# An antibody Fv against an Smr domain-containing protein

The starting design was an antibody Fv whose heavy chain (HC) and light chain (LC) sat against the N-terminal tail and a helix of an Smr domain-containing protein from Chloroflexota. All structures and binding outcomes here are predictions, with no experimental measurements behind them.

Target: MYDNGRGQADELRLRHLTVDEALPLLDRFLHDAYVDGLTHARIIHGKGTGTLRETVRRELKKHPLVKSFRPGQNREGGEGVTVVEFTES

Starting design: VH: EVQLVQSGAEVKKPGSSVKVSCKASGGNFRLSVVSWVRQAPGQGLEWMGGIIVYPGAANYAQKFQGRVTITADESTSTAYMELSSLRSEDTAVYYCARSELKRGTVWIWGQGTLVTVSS VL: NFMLTQPHSVSESPGKTVTISCTRSSGSIGSNYVYWYQQRPGSAPTTVIYRNNERPSGVPDRFSGSIDSSSNSASLTISGLKTEDEADYYCQSYDSSTDEYVFGGGTKLTVL

Numbering is sequential along each chain. HC Val33 and Ile52, with LC Asn32, Tyr35, Tyr94 and Tyr101, surrounded the target's tail. HC Leu101, Lys102 and Arg103 in CDR-H3 met the helix, while HC Arg30, Leu31 and Tyr54 reached the target's Pro64–Leu65 loop. Each step modified the parent, meaning the best design so far.

## The loops around the tail and helix

Step 1 combined HC Leu31Tyr + Gly104Arg with LC Tyr33Asn + Ser96Thr. The leucine had touched target Leu65, and the glycine backbone had hydrogen-bonded to target Asp3. Computed binding fell sharply, and no reliable pose emerged. Arginine may have crowded the tail.

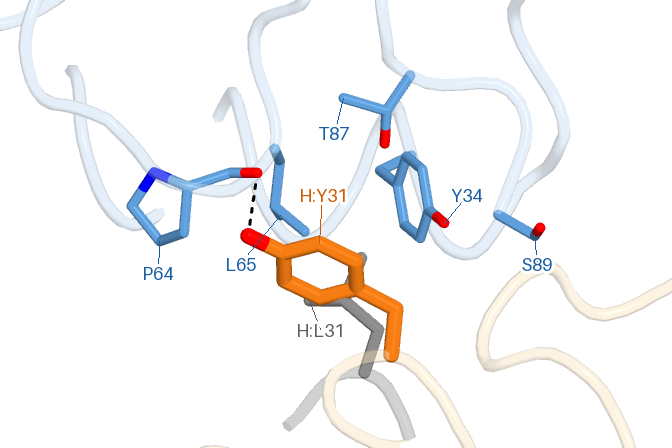
HC Leu31Tyr near target Pro64 and Leu65, with the old side chain gray, the new one orange and target residues blue. Dashes in these pictures mark polar contacts in a single prediction; only those that persist from model to model count as bonds in the text.

Step 2 made LC Tyr33Leu + Tyr101Pro. Tyr33 had grazed target Asp3, whereas Tyr101 had hydrogen-bonded to it and touched Met1. Computed binding held about level, and the parent was kept. The pose shifted and neither new residue made steady contact, suggesting that these tyrosines were dispensable.

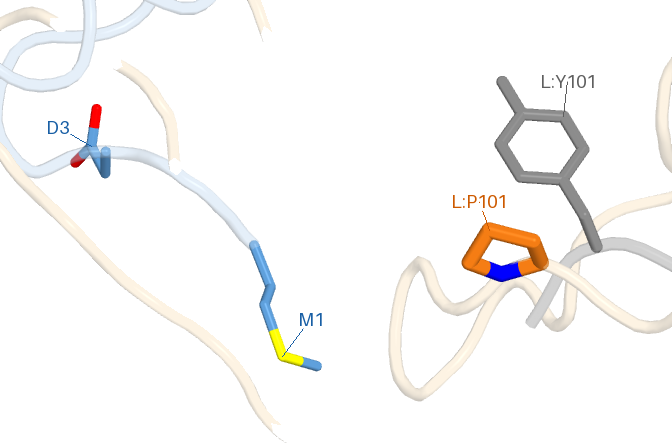
LC Tyr101Pro beside target Met1 and Asp3.

Step 3 joined HC Arg30Tyr + Ser35Asn + Arg103Gly to LC Tyr94Thr. Arg103 had formed a salt bridge with target Asp36, and Tyr94 had bonded to the target's Met1 backbone. Computed binding dropped steeply, leaving the pose uncertain. Losing either interaction could have contributed.

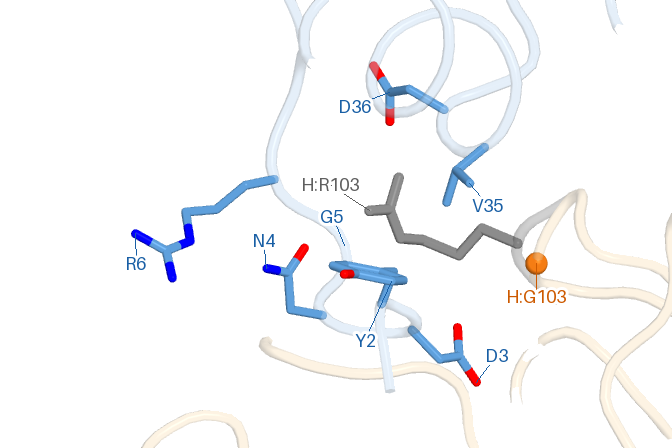
HC Arg103Gly overlaid on the parent's pose, near target Val35 and Asp36.

Step 4 introduced HC Leu31Phe + Leu101Ile + Gly104Glu and LC Tyr33Arg. Leu101 had rested against target His31, Tyr34 and Val35. Computed binding went far down, with no dependable pose. Glutamate may have been repelled by target Asp3.

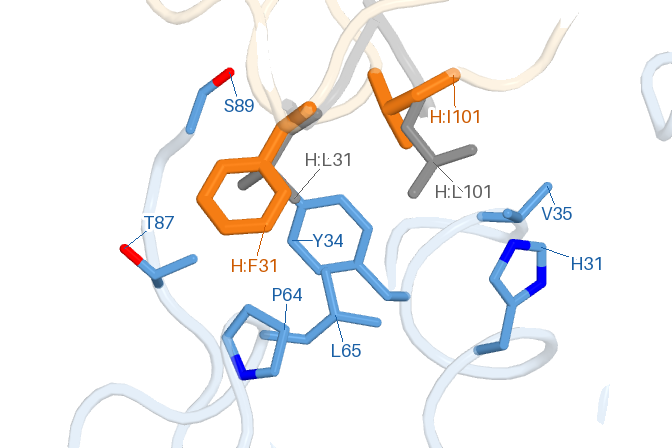
HC Leu101Ile + Leu31Phe overlaid on the parent's pose, near target Tyr34, Val35 and Leu65.

In step 5, HC Gly50Pro + Tyr54Ile + Leu101Ile accompanied LC Tyr33Asn. Gly50 had brushed target Met1, and Tyr54 had leaned on Pro64. A large fall in computed binding followed, without a clear pose. Proline might have distorted the start of CDR-H2, or isoleucine's earlier branching might have fitted the helix poorly.

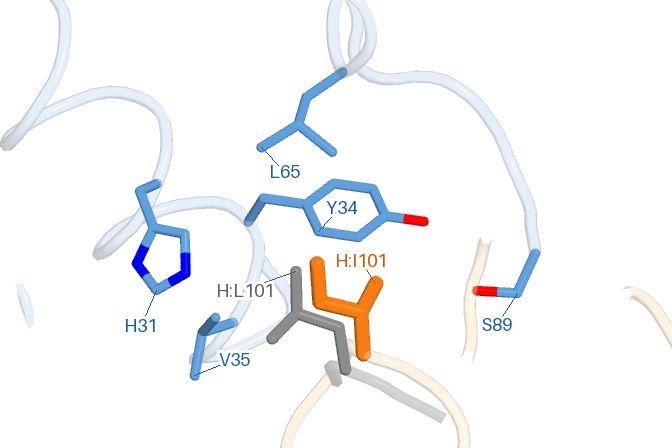
HC Leu101Ile beside target His31, Tyr34 and Val35.

Step 6 paired HC Gly104His with LC Ser31Gln, replacing the glycine bonded to target Asp3 and a serine skimming Asn4 and Gly5. Computed binding plunged, and the contacts were unresolved. Positive, negative and aromatic replacements had now fared alike, suggesting little room at HC 104, although none was tested alone.

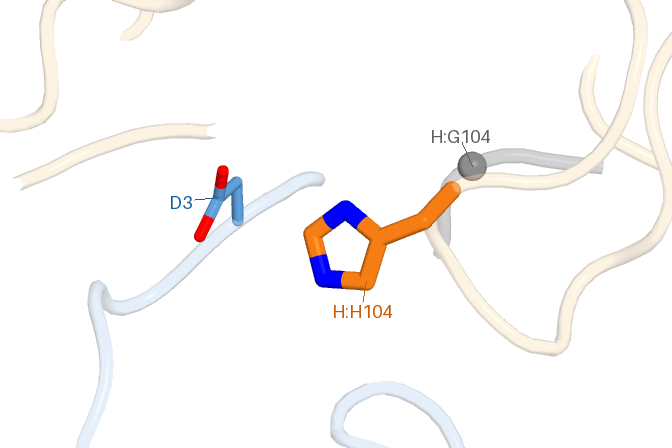
HC Gly104His beside target Asp3.

Step 7 made HC Asn28Ile + Arg103Asp. Only the arginine had held steady contacts, spanning tail and helix. Computed binding went down markedly, and the pose was undetermined. The charge reversal probably set two acidic groups against each other at target Asp36.

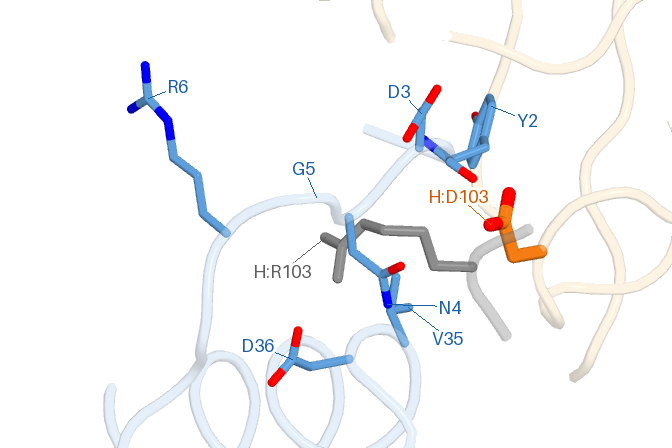
HC Arg103Asp near target Asp3 and Asp36.

Step 8, HC Lys102Ile + Arg103Tyr, replaced the partners of target Tyr34 and Asp36, respectively. The drop in computed binding was large, with no trustworthy pose. Removing both positive charges likely suited this acidic patch poorly.

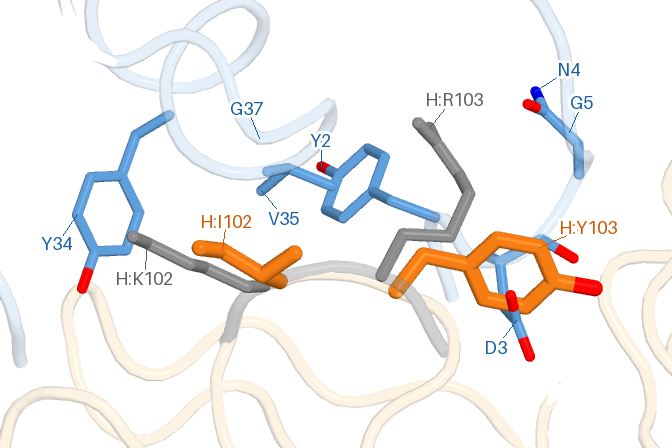
HC Lys102Ile + Arg103Tyr overlaid on the parent's pose, near target Asp3 and Tyr34.

## CDR-H1 and CDR-H2

Step 9 tried HC Arg30Asp + Gly50Ile. Arg30 had lain against target Pro64, and Gly50 near Met1. Computed binding fell heavily. No clear pose emerged, but isoleucine may have been too bulky beside the tail.

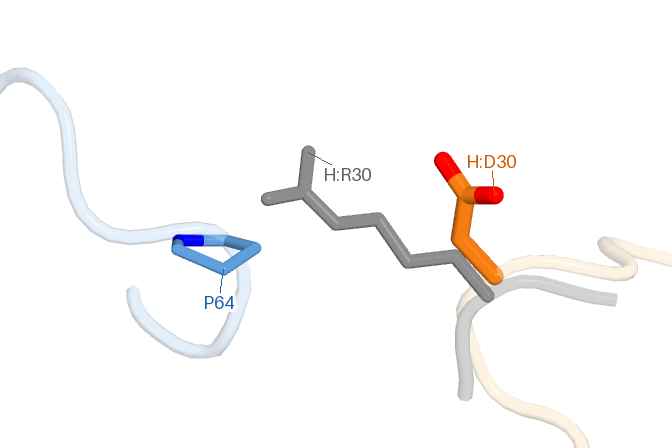
HC Arg30Asp overlaid on the parent's pose, near target Pro64.

Step 10 combined HC Val33Thr + Pro55Ser with LC Asn32Ser + Asp99Gly. Val33 had touched target Met1, and Asn32 had bonded to the Asp3 backbone. Computed binding sank far below the parent's, without a settled pose. A more polar threonine or the shorter serine at LC 32 could have loosened the tail.

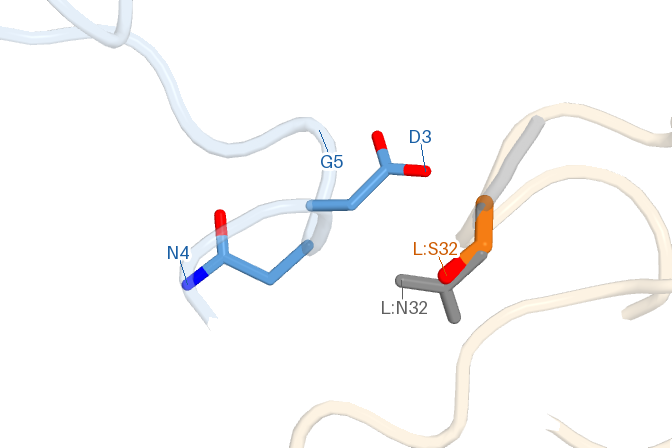
LC Asn32Ser overlaid on the parent's pose, near target Asp3 and Asn4.

Step 11 made HC Ile52Tyr + Tyr54Arg. The isoleucine had contacted target Met1 and Tyr2, and the tyrosine Pro64. Computed binding declined steeply, and the Fv could not be placed reliably. Added bulk and charge may have disrupted largely nonpolar packing.

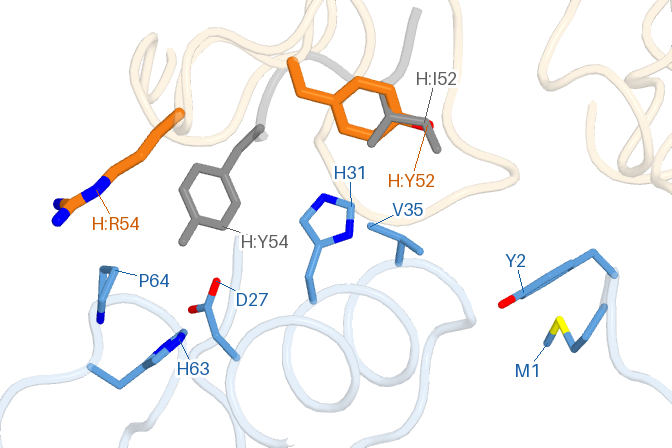
HC Ile52Tyr + Tyr54Arg near target Met1, Tyr2 and Pro64.

## CDR-H3 and the end of the helix

Step 12 introduced HC Glu100Lys + Lys102Arg. Glu100 had grazed target Ser89, and Lys102 had rested on Tyr34. Computed binding went up, and this variant became the parent.

Arg102 hydrogen-bonded to the backbones of target Tyr34 and Leu38 and packed against Tyr34 and Gly37, while Lys100 made no steady contact. Target Tyr2 also gained contacts with HC Val33, Gly50 and Asn59. Arginine's guanidinium group can donate hydrogen bonds in several directions, which plausibly suited the exposed carbonyls at a helix end. The charge reversal at HC 100 may also have helped.

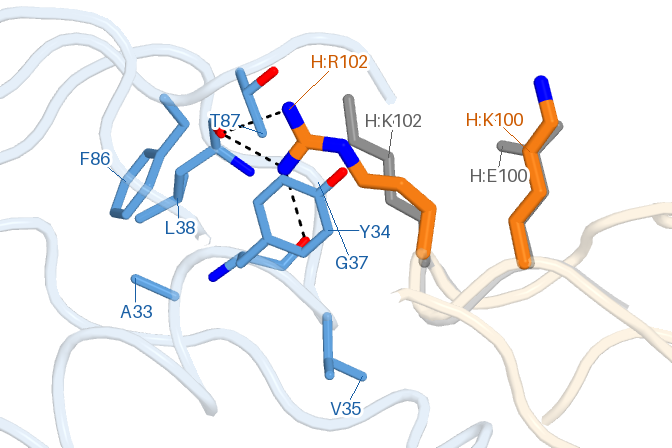
HC Glu100Lys + Lys102Arg near target Tyr34, Gly37 and Leu38.

Step 13 joined HC Arg103Tyr to LC Tyr33His + Tyr35Asn + Tyr94Phe. Arg103 had paired with target Asp36, Tyr35 had bonded to Asp3, and Tyr94 to the Met1 and Tyr2 backbones. Computed binding dropped sharply, leaving no credible pose. Losing the charge and the tyrosine hydroxyls probably undermined this polar network.

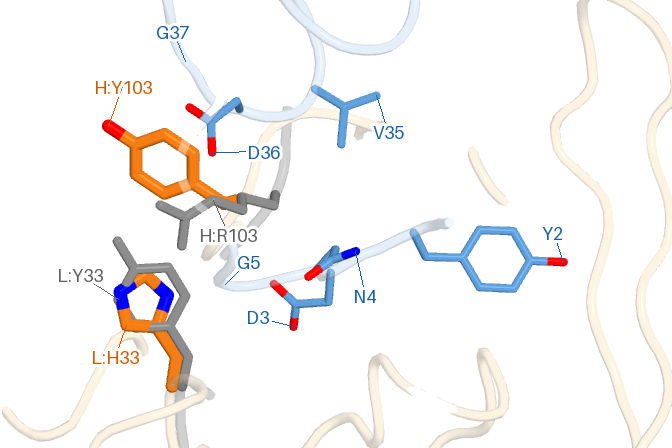
HC Arg103Tyr and LC Tyr33His overlaid on the parent's pose, near target Asp3 and Asp36.

Step 14 paired HC Arg102Tyr with LC Ser31Gly. The arginine had bonded to the helix end, while the serine only brushed target Gly5. Computed binding went down a long way, and the pose was unclear. A rigid tyrosine presumably could not reproduce arginine's hydrogen bonds.

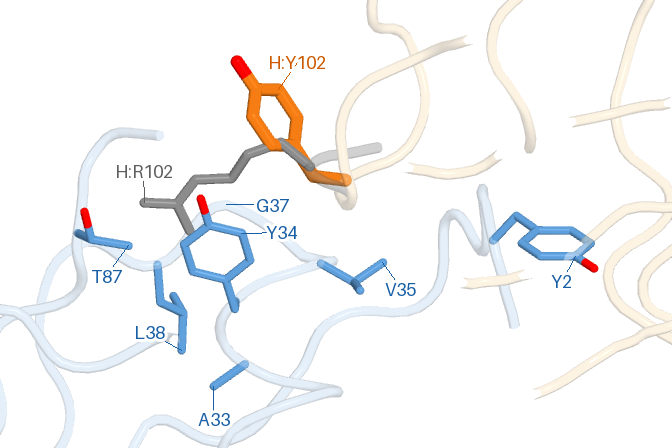
HC Arg102Tyr overlaid on the parent's pose, near target Tyr34 and Leu38.

Step 15 made HC Arg102Lys + LC Ser96Lys, replacing the same arginine and a serine hydrogen-bonded to target Asn4. Computed binding went down, though less severely. Lys102 touched target Tyr34 and Ser89 without the backbone bonds, and Lys96 had no steady partner. The pose shifted, and target Tyr2 lost contact with HC Val33, Gly50 and Ile52. This fitted a preference for arginine at HC 102, although either substitution could have been responsible.

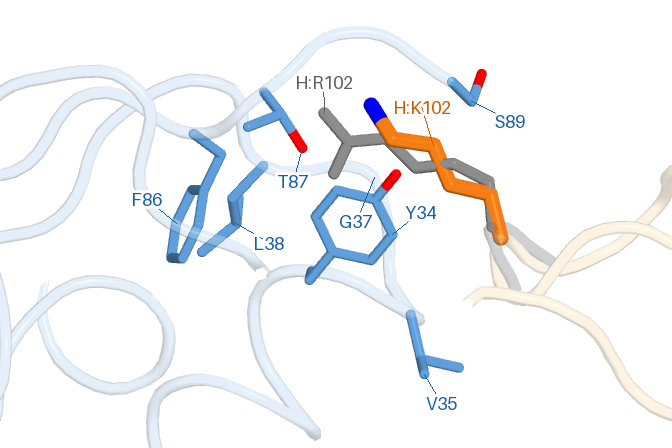
HC Arg102Lys near target Tyr34, Leu38 and Ser89.

Step 16 tried HC Gly50Thr + Arg103Glu. The glycine backbone had bonded to target Tyr2, and the arginine to Asn4, Val35 and Asp36. A steep fall in computed binding followed, with no reliable pose. Crowding at Tyr2 and repulsion from Asp36 were both plausible causes.

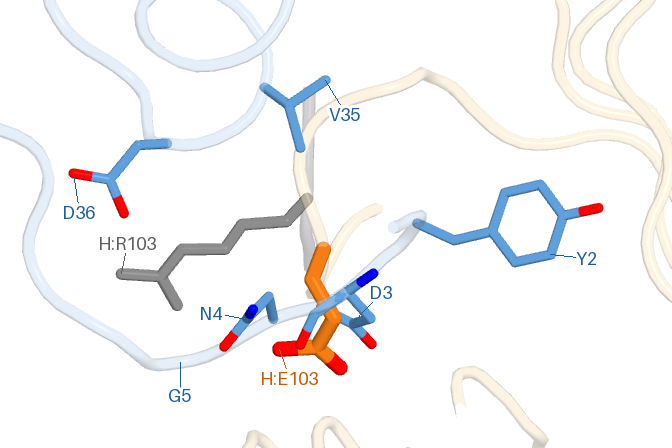
HC Arg103Glu overlaid on the parent's pose, near target Asp3 and Asp36.

## The rim near target Pro64

Step 17 combined HC Arg30Lys + Pro55Ser + Ala57Thr with LC Glu54Lys. Arg30 had only skimmed target Pro64 in this parent, and Ala57 had grazed Tyr2; the others lacked steady contacts. Computed binding rose greatly, and the variant became the parent.

Lys30 packed against target Pro64 and Thr57 brushed Met1, while Ser55 and LC Lys54 had no steady partners. HC Tyr54 gained a hydrogen bond to target His31 and packing against Leu65, whereas HC Leu31 left Leu65 and HC Leu101 left His31. Replacing proline may have let CDR-H2 settle differently, but Pro55Ser had also been present in step 10. The contacts did not fully explain so large a gain, and no substitution was isolated.

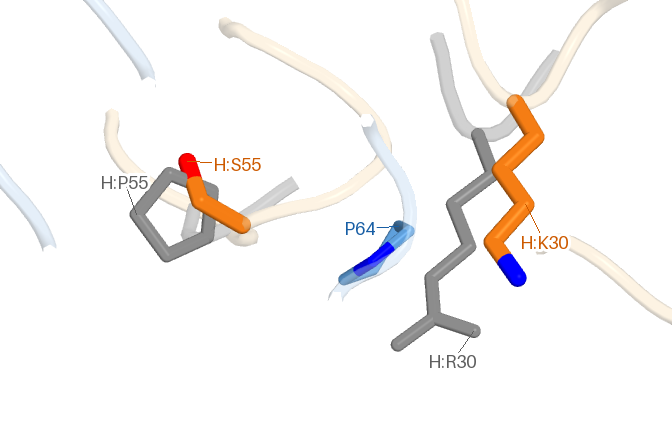
HC Arg30Lys + Pro55Ser with target Pro64.

## The whole interface

The best design came from step 17, with computed binding far above the start. It carried HC Arg30Lys + Pro55Ser + Ala57Thr + Glu100Lys + Lys102Arg and LC Glu54Lys.

Final design: VH: EVQLVQSGAEVKKPGSSVKVSCKASGGNFKLSVVSWVRQAPGQGLEWMGGIIVYSGTANYAQKFQGRVTITADESTSTAYMELSSLRSEDTAVYYCARSKLRRGTVWIWGQGTLVTVSS VL: NFMLTQPHSVSESPGKTVTISCTRSSGSIGSNYVYWYQQRPGSAPTTVIYRNNKRPSGVPDRFSGSIDSSSNSASLTISGLKTEDEADYYCQSYDSSTDEYVFGGGTKLTVL

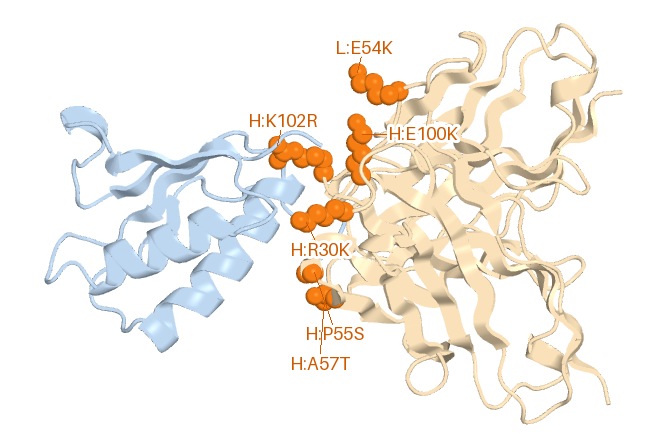
The final complex, with the target pale blue, the binder pale orange and side chains that differ from the start as orange spheres.

The predictions favor a binder that holds the helix and tail together. At the helix, they favor a nonpolar leucine at HC 101, arginine at HC 102 for backbone hydrogen bonds, and arginine at HC 103 opposite target Asp36. Along the tail, they favor compact glycines at HC 50 and 104, nonpolar HC Val33 and Ile52, and hydrogen-bonding tyrosines at LC 35 and 94. HC Tyr54 suits the rim, while LC Tyr33 and Tyr101 appeared replaceable.

Because substitutions always came in groups, these preferences remain inferences. The predictions argue against replacing either glycine, putting an acidic or uncharged residue at HC 103, or placing a bulky uncharged one at HC 102.